The target is mannosyl-glycoprotein endo-beta-N-acetylglucosaminidase from Bacillota, possibly a single domain of it.

Target sequence: MTLDLGRQTTVSAVKLAHAKAGGEGADMNTRAWTIQVSTDGKRYTDVARTYNNTQATSLNTFAATSGRYVRLVVDKPTQVADTAVRIYEMDVLGLTQTLK

Starting nanobody, numbered sequentially along the chain: QVQLQESGGGLVQAGGSLRLSCAASGRIPSDYFIGWFRKAPGKEREFVAAIFLDDDDIYYADSVKGRFAFSRDNAKNTVYLQMNSLKPEDTAVYYCVAGSLQNDSGDYDEAYPYWGQGTQVTVSS

Backbone model:
Amino acid sequence: MTLDLGRQTTVSAVKLAHAKAGGEGADMNTRAWTIQVSTDGKRYTDVARTYNNTQATSLNTFAATSGRYVRLVVDKPTQVADTAVRIYEMDVLGLTQTLK
Amino acid sequence: QVQLQESGGGLVQAGGSLRLSCAASGRIPSDYFIGWFRKAPGKEREFVAAIFLDDDDIYYADSVKGRFAFSRDNAKNTVYLQMNSLKPEDTAVYYCVAGSLQNDSGDYDEAYPYWGQGTQVTVSS
């Protein structure tokens, strides 16, 4: 799952809404994933990883990273044997409008 | 337009406490976050804590969980950061920040984050 921010952006966090936040059972909440950032949509750098989530919403924070594309790689899609990915929202916190 | 004014920084010994305040002038849109970032010399800007106004969820950086407590007073349009058990590595300029989020539209067309002027927190060993 890849979000194109439309321009180079200093990104610092990604907020995810998992299955229960979308009205499904909590056993379908995403368990593990990797957040990646890219400037060109071809080469991606890992910026954060979650190994054992149970919550309906989550925030990954990471060192401020310049890029245009933010990719979610789902490593374990549910708490159980189901393999379907259920991400209802992916929101990015950017820092590009600062005087630094 | 939103203006943010921080207060409450200072010098404290390790293990001590400080409370930061951020008063906002103007309406903060309901799809914004408001919270705190910090900048230490030689390091990238780091997220500290924030509330996301659309769902009222509060988040903390892992490095401060259990030591810092975020709160807000809607009547005063003010957010607070209670910083307990302070460590020398918490030394930084702390900024109040408010801004919008980018979502799956692929178009980052909202206003850039608003930043306060920053308040220095220095934790001596």

All structures here are models, and every verdict on whether a mutation helps, hurts or maintains binding comes from computation rather than measurement.

## Candidate 1: D56G and N103S

The nanobody's Asp56, in CDR2, has no lasting contact with the target, while Asn103, in CDR3, rests against the target's Asp91. What happens when both shrink, with D56G and N103S?

Result: Predicted affinity decreases, and the starting design remains the running best. The complex cannot be modelled reliably. Serine may be too short to reach Asp91, or glycine may loosen CDR2, but the two effects cannot be separated.

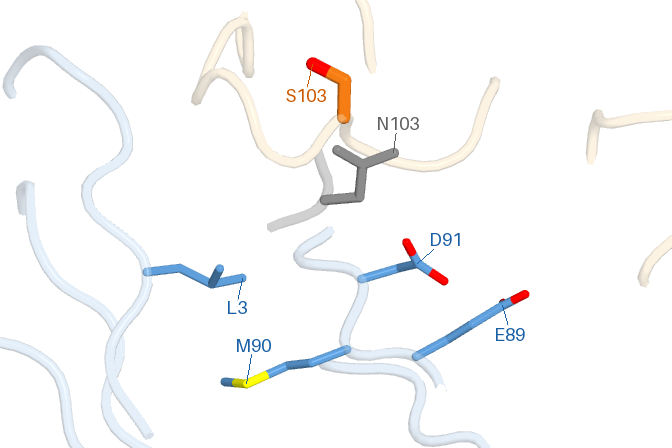
N103S near the target's Leu3, Glu89, Met90 and Asp91, with the old side chain in gray, the new one in orange and target residues in blue. These views use one predicted model apiece and draw its polar contacts as dashes; some don't hold up in repeat predictions, and the text doesn't count them.

## Candidate 2: F52L

Phe52 in CDR2 lies against the target's Lys15 and Leu59. Can leucine do the same job in F52L?

Result: The modelled interaction gets weaker, with no dependable binding pose. Leucine is also hydrophobic, so phenylalanine's particular size and shape probably matter.

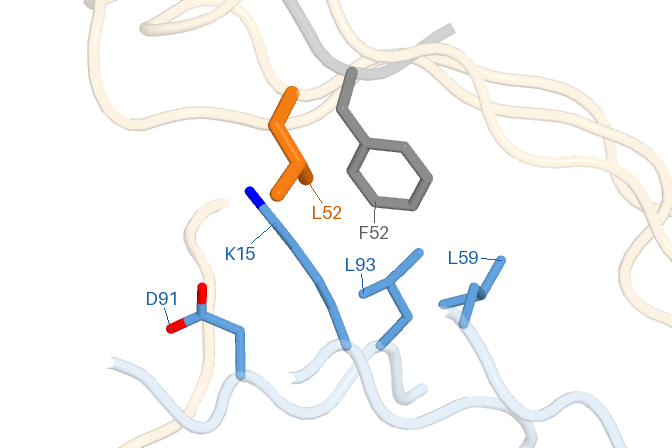
F52L beside the target's Lys15, Leu59, Asp91 and Leu93.

## Candidate 3: Y59V and Y108H

The nanobody's Tyr59, in CDR2, touches the target's Lys15, Ser58 and Leu59 and hydrogen-bonds to its Thr57. Tyr108 in CDR3 makes a backbone hydrogen bond to the target's Arg7. How do Y59V and Y108H fare together?

Result: The pair badly underperforms in silico, and its placement on the target is uncertain. Valine has neither tyrosine's reach nor its hydroxyl, a plausible cause, though Y108H may contribute.

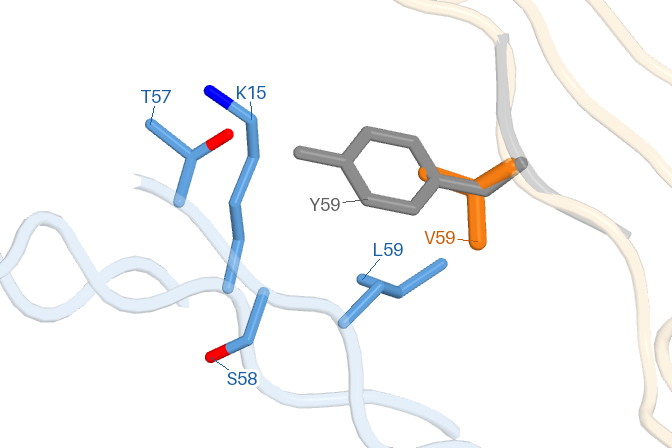
Y59V overlaid on the earlier design's pose, with the target's Lys15, Thr57, Ser58 and Leu59.

## Candidate 4: P113L

Pro113, near the end of CDR3, only grazes the target's Gly94 and Leu95. What does P113L do?

Result: Predicted affinity increases sharply, making this the running best. Leu113 itself just brushes the target's Gly94 and Thr98. Elsewhere, the nanobody's Leu101 gains contact with the target's Lys15 and Val92, and framework Glu44 meets the target's Ala64, while Tyr108 loses its backbone bond to Arg7. Proline constrains the backbone, so replacing it may let CDR3 settle into a closer fit.

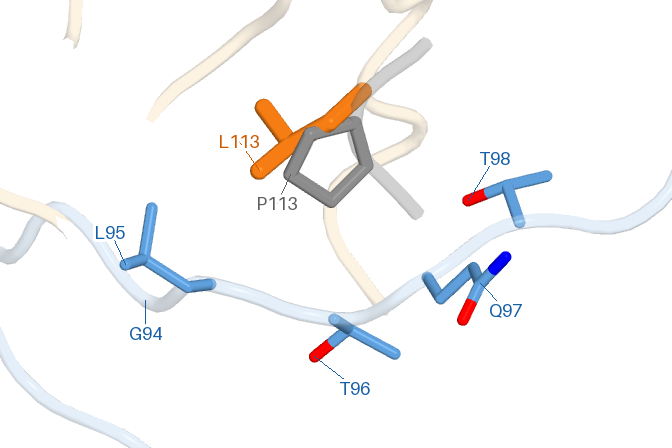
P113L alongside the target's Gly94 through Thr98.

## Candidate 5: F52I

With Leu113 in place, the nanobody's Phe52 still covers the target's Lys15 and Leu59. Does the branched side chain of F52I suit this spot?

Result: The modelled interaction gets much weaker, and no convincing pose emerges. Like leucine, isoleucine lacks the flat ring that seems to fit against the hydrocarbon parts of these target side chains.

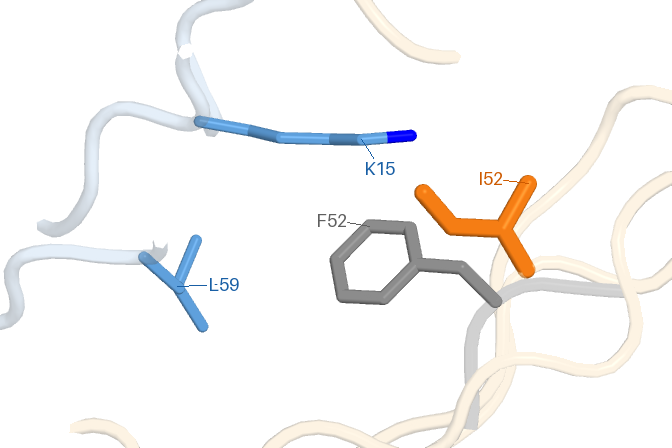
F52I next to the target's Lys15 and Leu59.

## Candidate 6: L101Y and N103Y

In CDR3, Leu101 nestles against the target's Lys15, Asp91, Val92 and Leu93, and Asn103 now hydrogen-bonds to Asp91 as well as touching it. What comes of enlarging both, with L101Y and N103Y?

Result: The combination is expected to reduce affinity greatly. Tyr101 keeps only Leu93, and Tyr103 leaves Asp91 for the target's Leu5 and Val92. The nanobody's Phe52 picks up Leu93, but Phe37 loses it and Gln102 lets go of Leu5. The bulky rings probably displace the loop, though neither can be blamed alone.

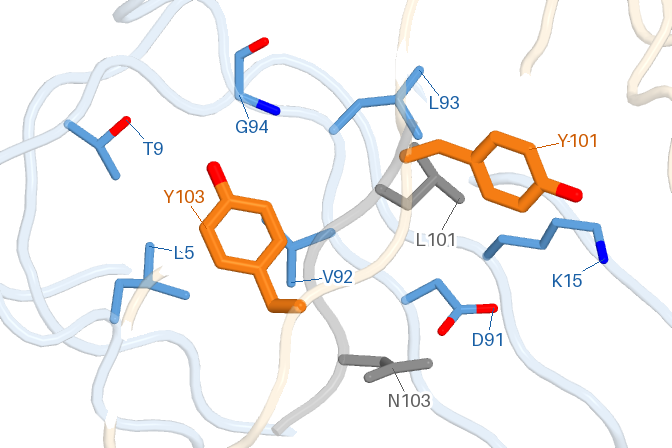
L101Y and N103Y among target residues including Leu5, Lys15, Asp91, Val92 and Leu93.

## Candidate 7: F52Y

F52Y adds a hydroxyl to the nanobody ring that contacts the target's Lys15 and Leu59. How does the site respond?

Result: Predicted affinity falls steeply, and the model finds no trustworthy pose. Being aromatic is apparently not enough. The hydroxyl may crowd the site or become buried without a hydrogen-bonding partner.

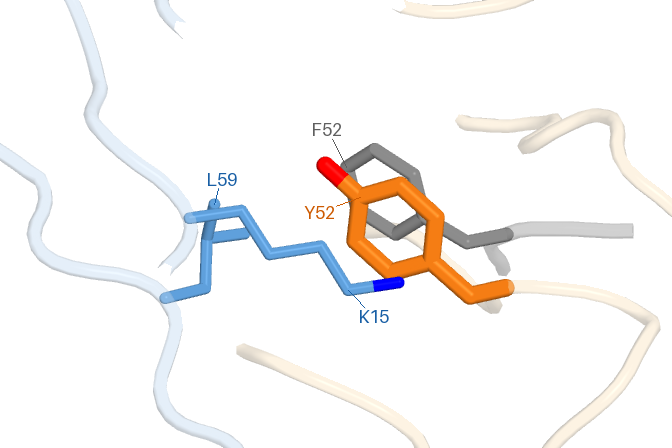
F52Y with the target's Lys15 and Leu59.

## Candidate 8: E110Y

Glu110 in CDR3 lies along the target's Arg7 and forms a salt bridge with it. What if E110Y trades that charge for a ring?

Result: This candidate underperforms the running best by a wide margin in silico, with no well-defined pose. Tyrosine can stack against arginine but cannot balance its charge, so the lost salt bridge is one likely cause.

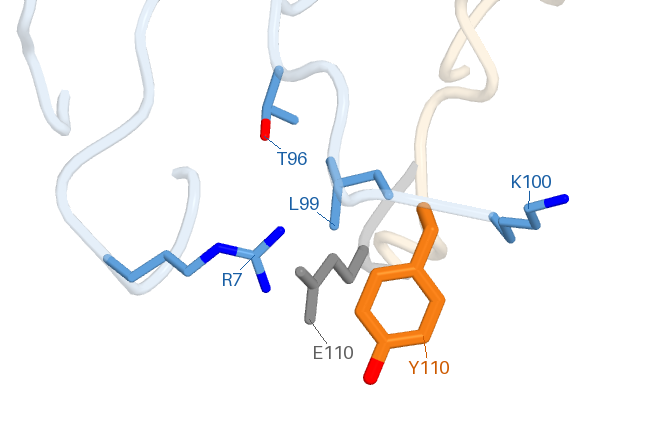
E110Y near the target's Arg7, Thr96, Leu99 and Lys100.

## Candidate 9: D57Y and G106S

The nanobody's Asp57, in CDR2, hydrogen-bonds to the target's Thr57. Gly106 in CDR3 has no persistent target contact in the running best. What is the effect of D57Y with G106S?

Result: The modelled interaction gets stronger, and both mutations join P113L in the running best. Neither new residue holds a steady contact, so the bond from position 57 is gone. However, the nanobody's Ser105 gains a backbone-to-backbone hydrogen bond with the target's Asp4. Serine at 106 might steady that part of the loop, but neither mutation is tested alone.

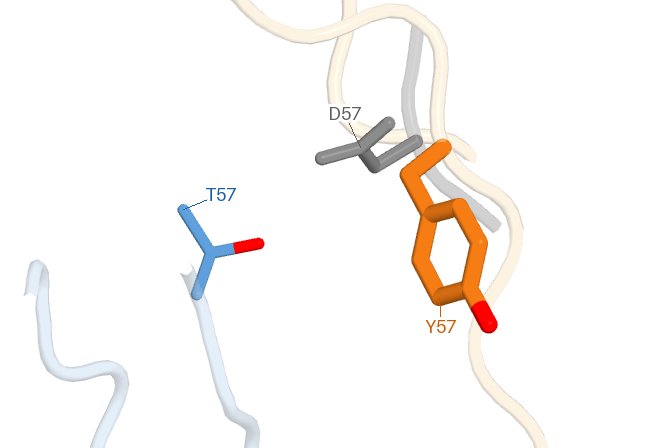
D57Y near the target's Thr57.

## Candidate 10: Q102G

Gln102 in CDR3 touches the target's Leu5 and hydrogen-bonds to its backbone, while its own backbone pairs with the target's Val92. What happens when Q102G removes the side chain?

Result: Predicted affinity is essentially unchanged, and the running best keeps Gln102. The Leu5 contacts vanish and the nanobody's Asn103 no longer presses against Asp91, but the backbone bond to Val92 survives. The nanobody's Ser100 and Tyr108 now reach the target's Gln97, and Tyr108 also bonds to the target backbone at Gly94. These gains may offset the losses, or the backbone may be what counts at position 102.

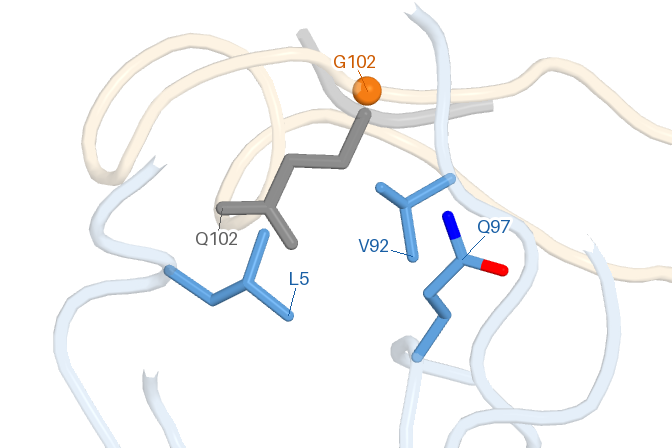
Q102G with the target's Leu5, Val92 and Gln97.

## Candidate 11: N103L

The nanobody's Asn103 touches and hydrogen-bonds to the target's Asp91. How does N103L, similar in size but nonpolar, compare?

Result: The modelled interaction becomes far weaker, and the pose is unresolved. Leucine cannot donate a side-chain hydrogen bond to the carboxylate. Taken with the earlier paired serine and tyrosine mutations, this suggests that asparagine offers the right mix of length and polarity.

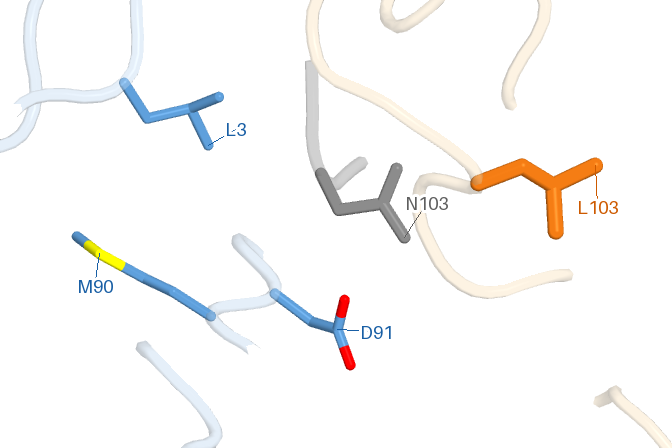
N103L superimposed on the earlier design's pose, near the target's Leu3, Met90 and Asp91.

## Candidate 12: F33Y

Phe33 in CDR1 sits against the target's Leu93. What does the extra hydroxyl of F33Y change?

Result: A large drop in affinity is predicted. Tyr33 still touches Leu93, but the nanobody's Phe37 loses that residue, and Leu101 loses the target's Lys15 and Val92. New contacts from Phe52 to Leu93, Asp104 to the target's Leu3 and Glu110 to its Thr98 do not appear to compensate. The hydroxyl probably disturbs the tight hydrophobic cluster around Leu93.

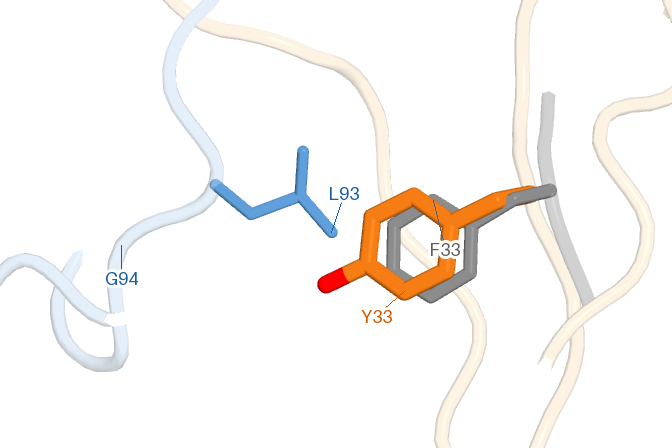
F33Y beside the target's Leu93 and Gly94.

## Candidate 13: D107Y

Asp107 in CDR3 makes no sustained contact with the target. What follows from D107Y?

Result: The candidate strongly underperforms in silico. Tyr107 finds no steady partner either. Its neighbours Ser105 and Tyr108 lose the target's Asp4 and Arg7, respectively, while framework Arg45 gains a hydrogen bond to the target backbone at Thr96. The effect looks indirect, and aspartate may help hold the loop in shape.

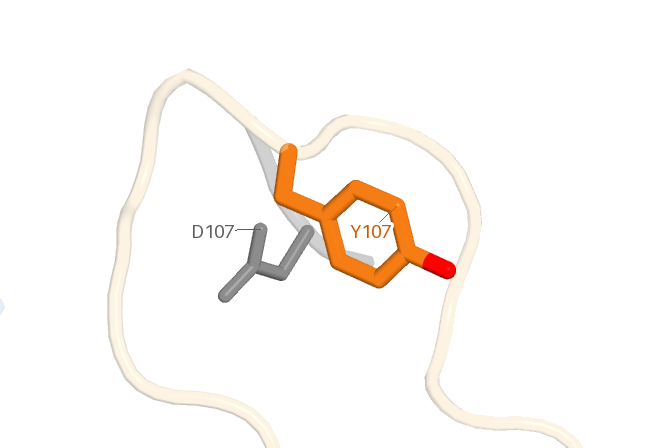
D107Y, with no target residue near enough to appear.

## Candidate 14: F52M

Methionine is hydrophobic and flexible. In F52M, can it stand in for the nanobody's Phe52 against the target's Lys15 and Leu59?

Result: Predicted affinity decreases substantially, although Met52 touches both residues. The nanobody's Tyr59 loses Lys15, and Ser105 and Tyr108 lose the target's Asp4 and Arg7. The rigid phenyl ring may support the surrounding interface in a way that a flexible chain cannot.

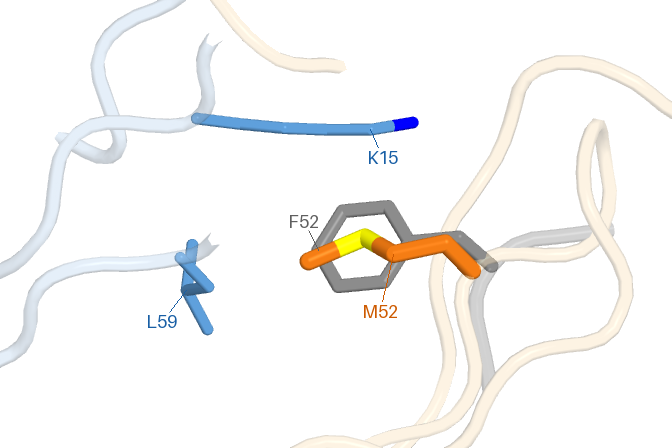
F52M against the target's Lys15 and Leu59.

## Candidate 15: Y59N

The nanobody's Tyr59 spans the target's Lys15, Ser58 and Leu59 and hydrogen-bonds to Thr57. What does the smaller polar side chain of Y59N make of this site?

Result: Y59N is expected to reduce affinity severely, and it yields no reliable pose. Asparagine can form hydrogen bonds, but like valine it probably lacks the length and broad surface needed here.

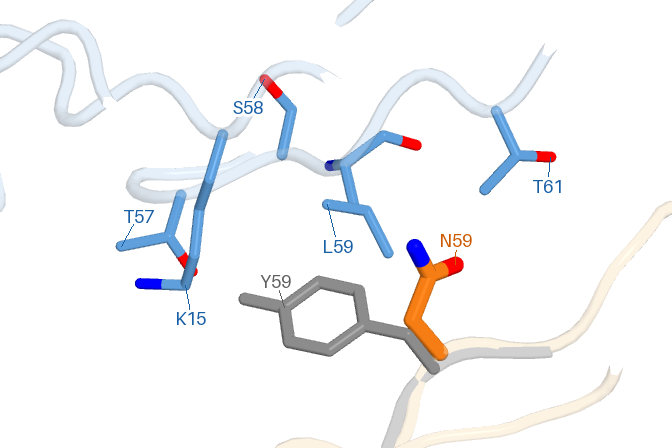
Y59N laid onto the earlier design's pose, with the target's Lys15, Thr57, Ser58, Leu59 and Thr61.

## Candidate 16: F52Y

The running best has acquired D57Y and G106S since candidate 7, and its Phe52 still contacts the target's Lys15 and Leu59. How does F52Y behave in this setting?

Result: Once again the modelled interaction gets much weaker, and no clear pose is found. The same outcome in both backgrounds suggests that the hydroxyl itself fits poorly.

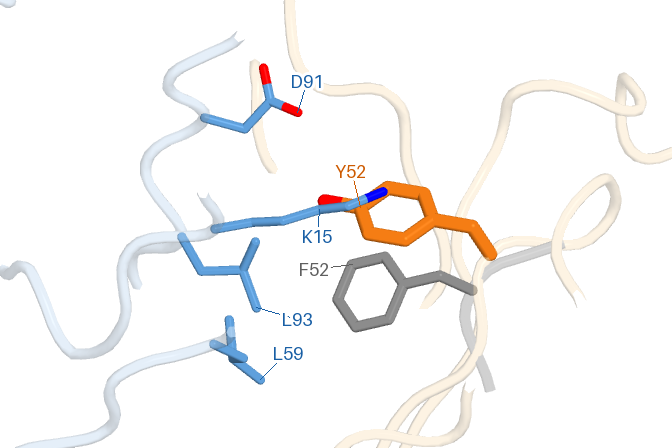
F52Y near the target's Lys15, Leu59, Asp91 and Leu93.

## Candidate 17: Y108V

Tyr108 in CDR3 leans on the target's Arg7. What happens when Y108V removes its ring?

Result: Predicted affinity holds about level, and the running best retains Tyr108. Val108 still touches Arg7 and adds a backbone hydrogen bond to it, so the ring seems dispensable. This hints that Y59V was the larger problem in candidate 3, although histidine at 108 is never tested alone.

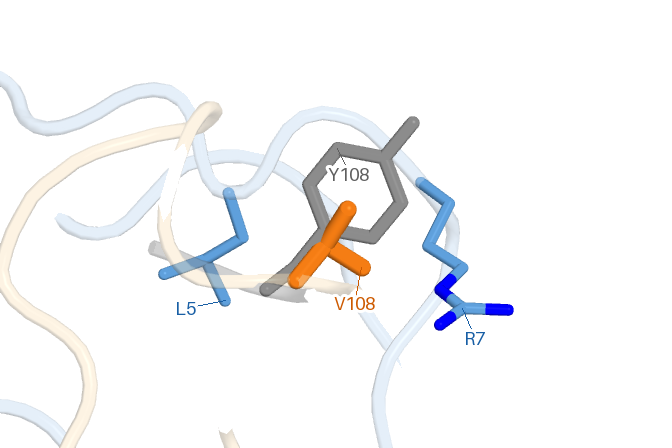
Y108V beside the target's Leu5 and Arg7.

## The design and its target

The best design overall is candidate 9, which carries D57Y, G106S and P113L. Its predicted affinity is far higher than the starting nanobody's, and its interface is modelled with moderate confidence.

Final sequence: QVQLQESGGGLVQAGGSLRLSCAASGRIPSDYFIGWFRKAPGKEREFVAAIFLDDDYIYYADSVKGRFAFSRDNAKNTVYLQMNSLKPEDTAVYYCVAGSLQNDSSDYDEAYLYWGQGTQVTVSS

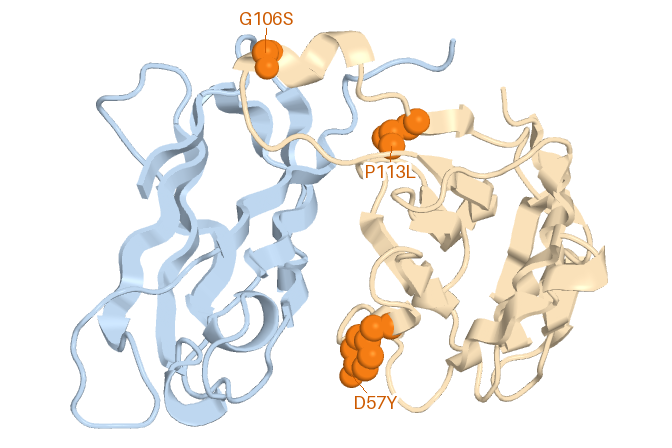
The whole final complex, with the target in pale blue, the nanobody in pale orange and the mutated side chains as orange spheres.

The predictions favor a binder that covers the target's exposed leucines with closely fitted hydrophobic side chains. The nanobody's Phe33, Phe37 and Leu101 surround Leu93, while Phe37, Arg45, Trp115 and, in the final model, Leu113 meet Leu95. Around the target's Lys15 and Leu59, the models prefer phenylalanine at binder position 52 and tyrosine at 59, with Asp55 supplying a salt bridge to the lysine.

On the polar side, they favor asparagine at binder position 103 for the target's Asp91, and glutamate over tyrosine at 110, near Arg7. CDR3 also pairs its backbone with the target's Val92 and Asp4. Leucine in place of proline at 113 gives the largest predicted gain, perhaps by freeing that loop, while positions 102 and 108 each tolerate a smaller residue.

The predictions argue against adding a hydroxyl to Phe33 or Phe52, removing the ring at 52 or 59, making 103 nonpolar, or enlarging 101 and 103 together. They also disfavor tyrosine at 107, a reminder that a residue can matter without touching the target.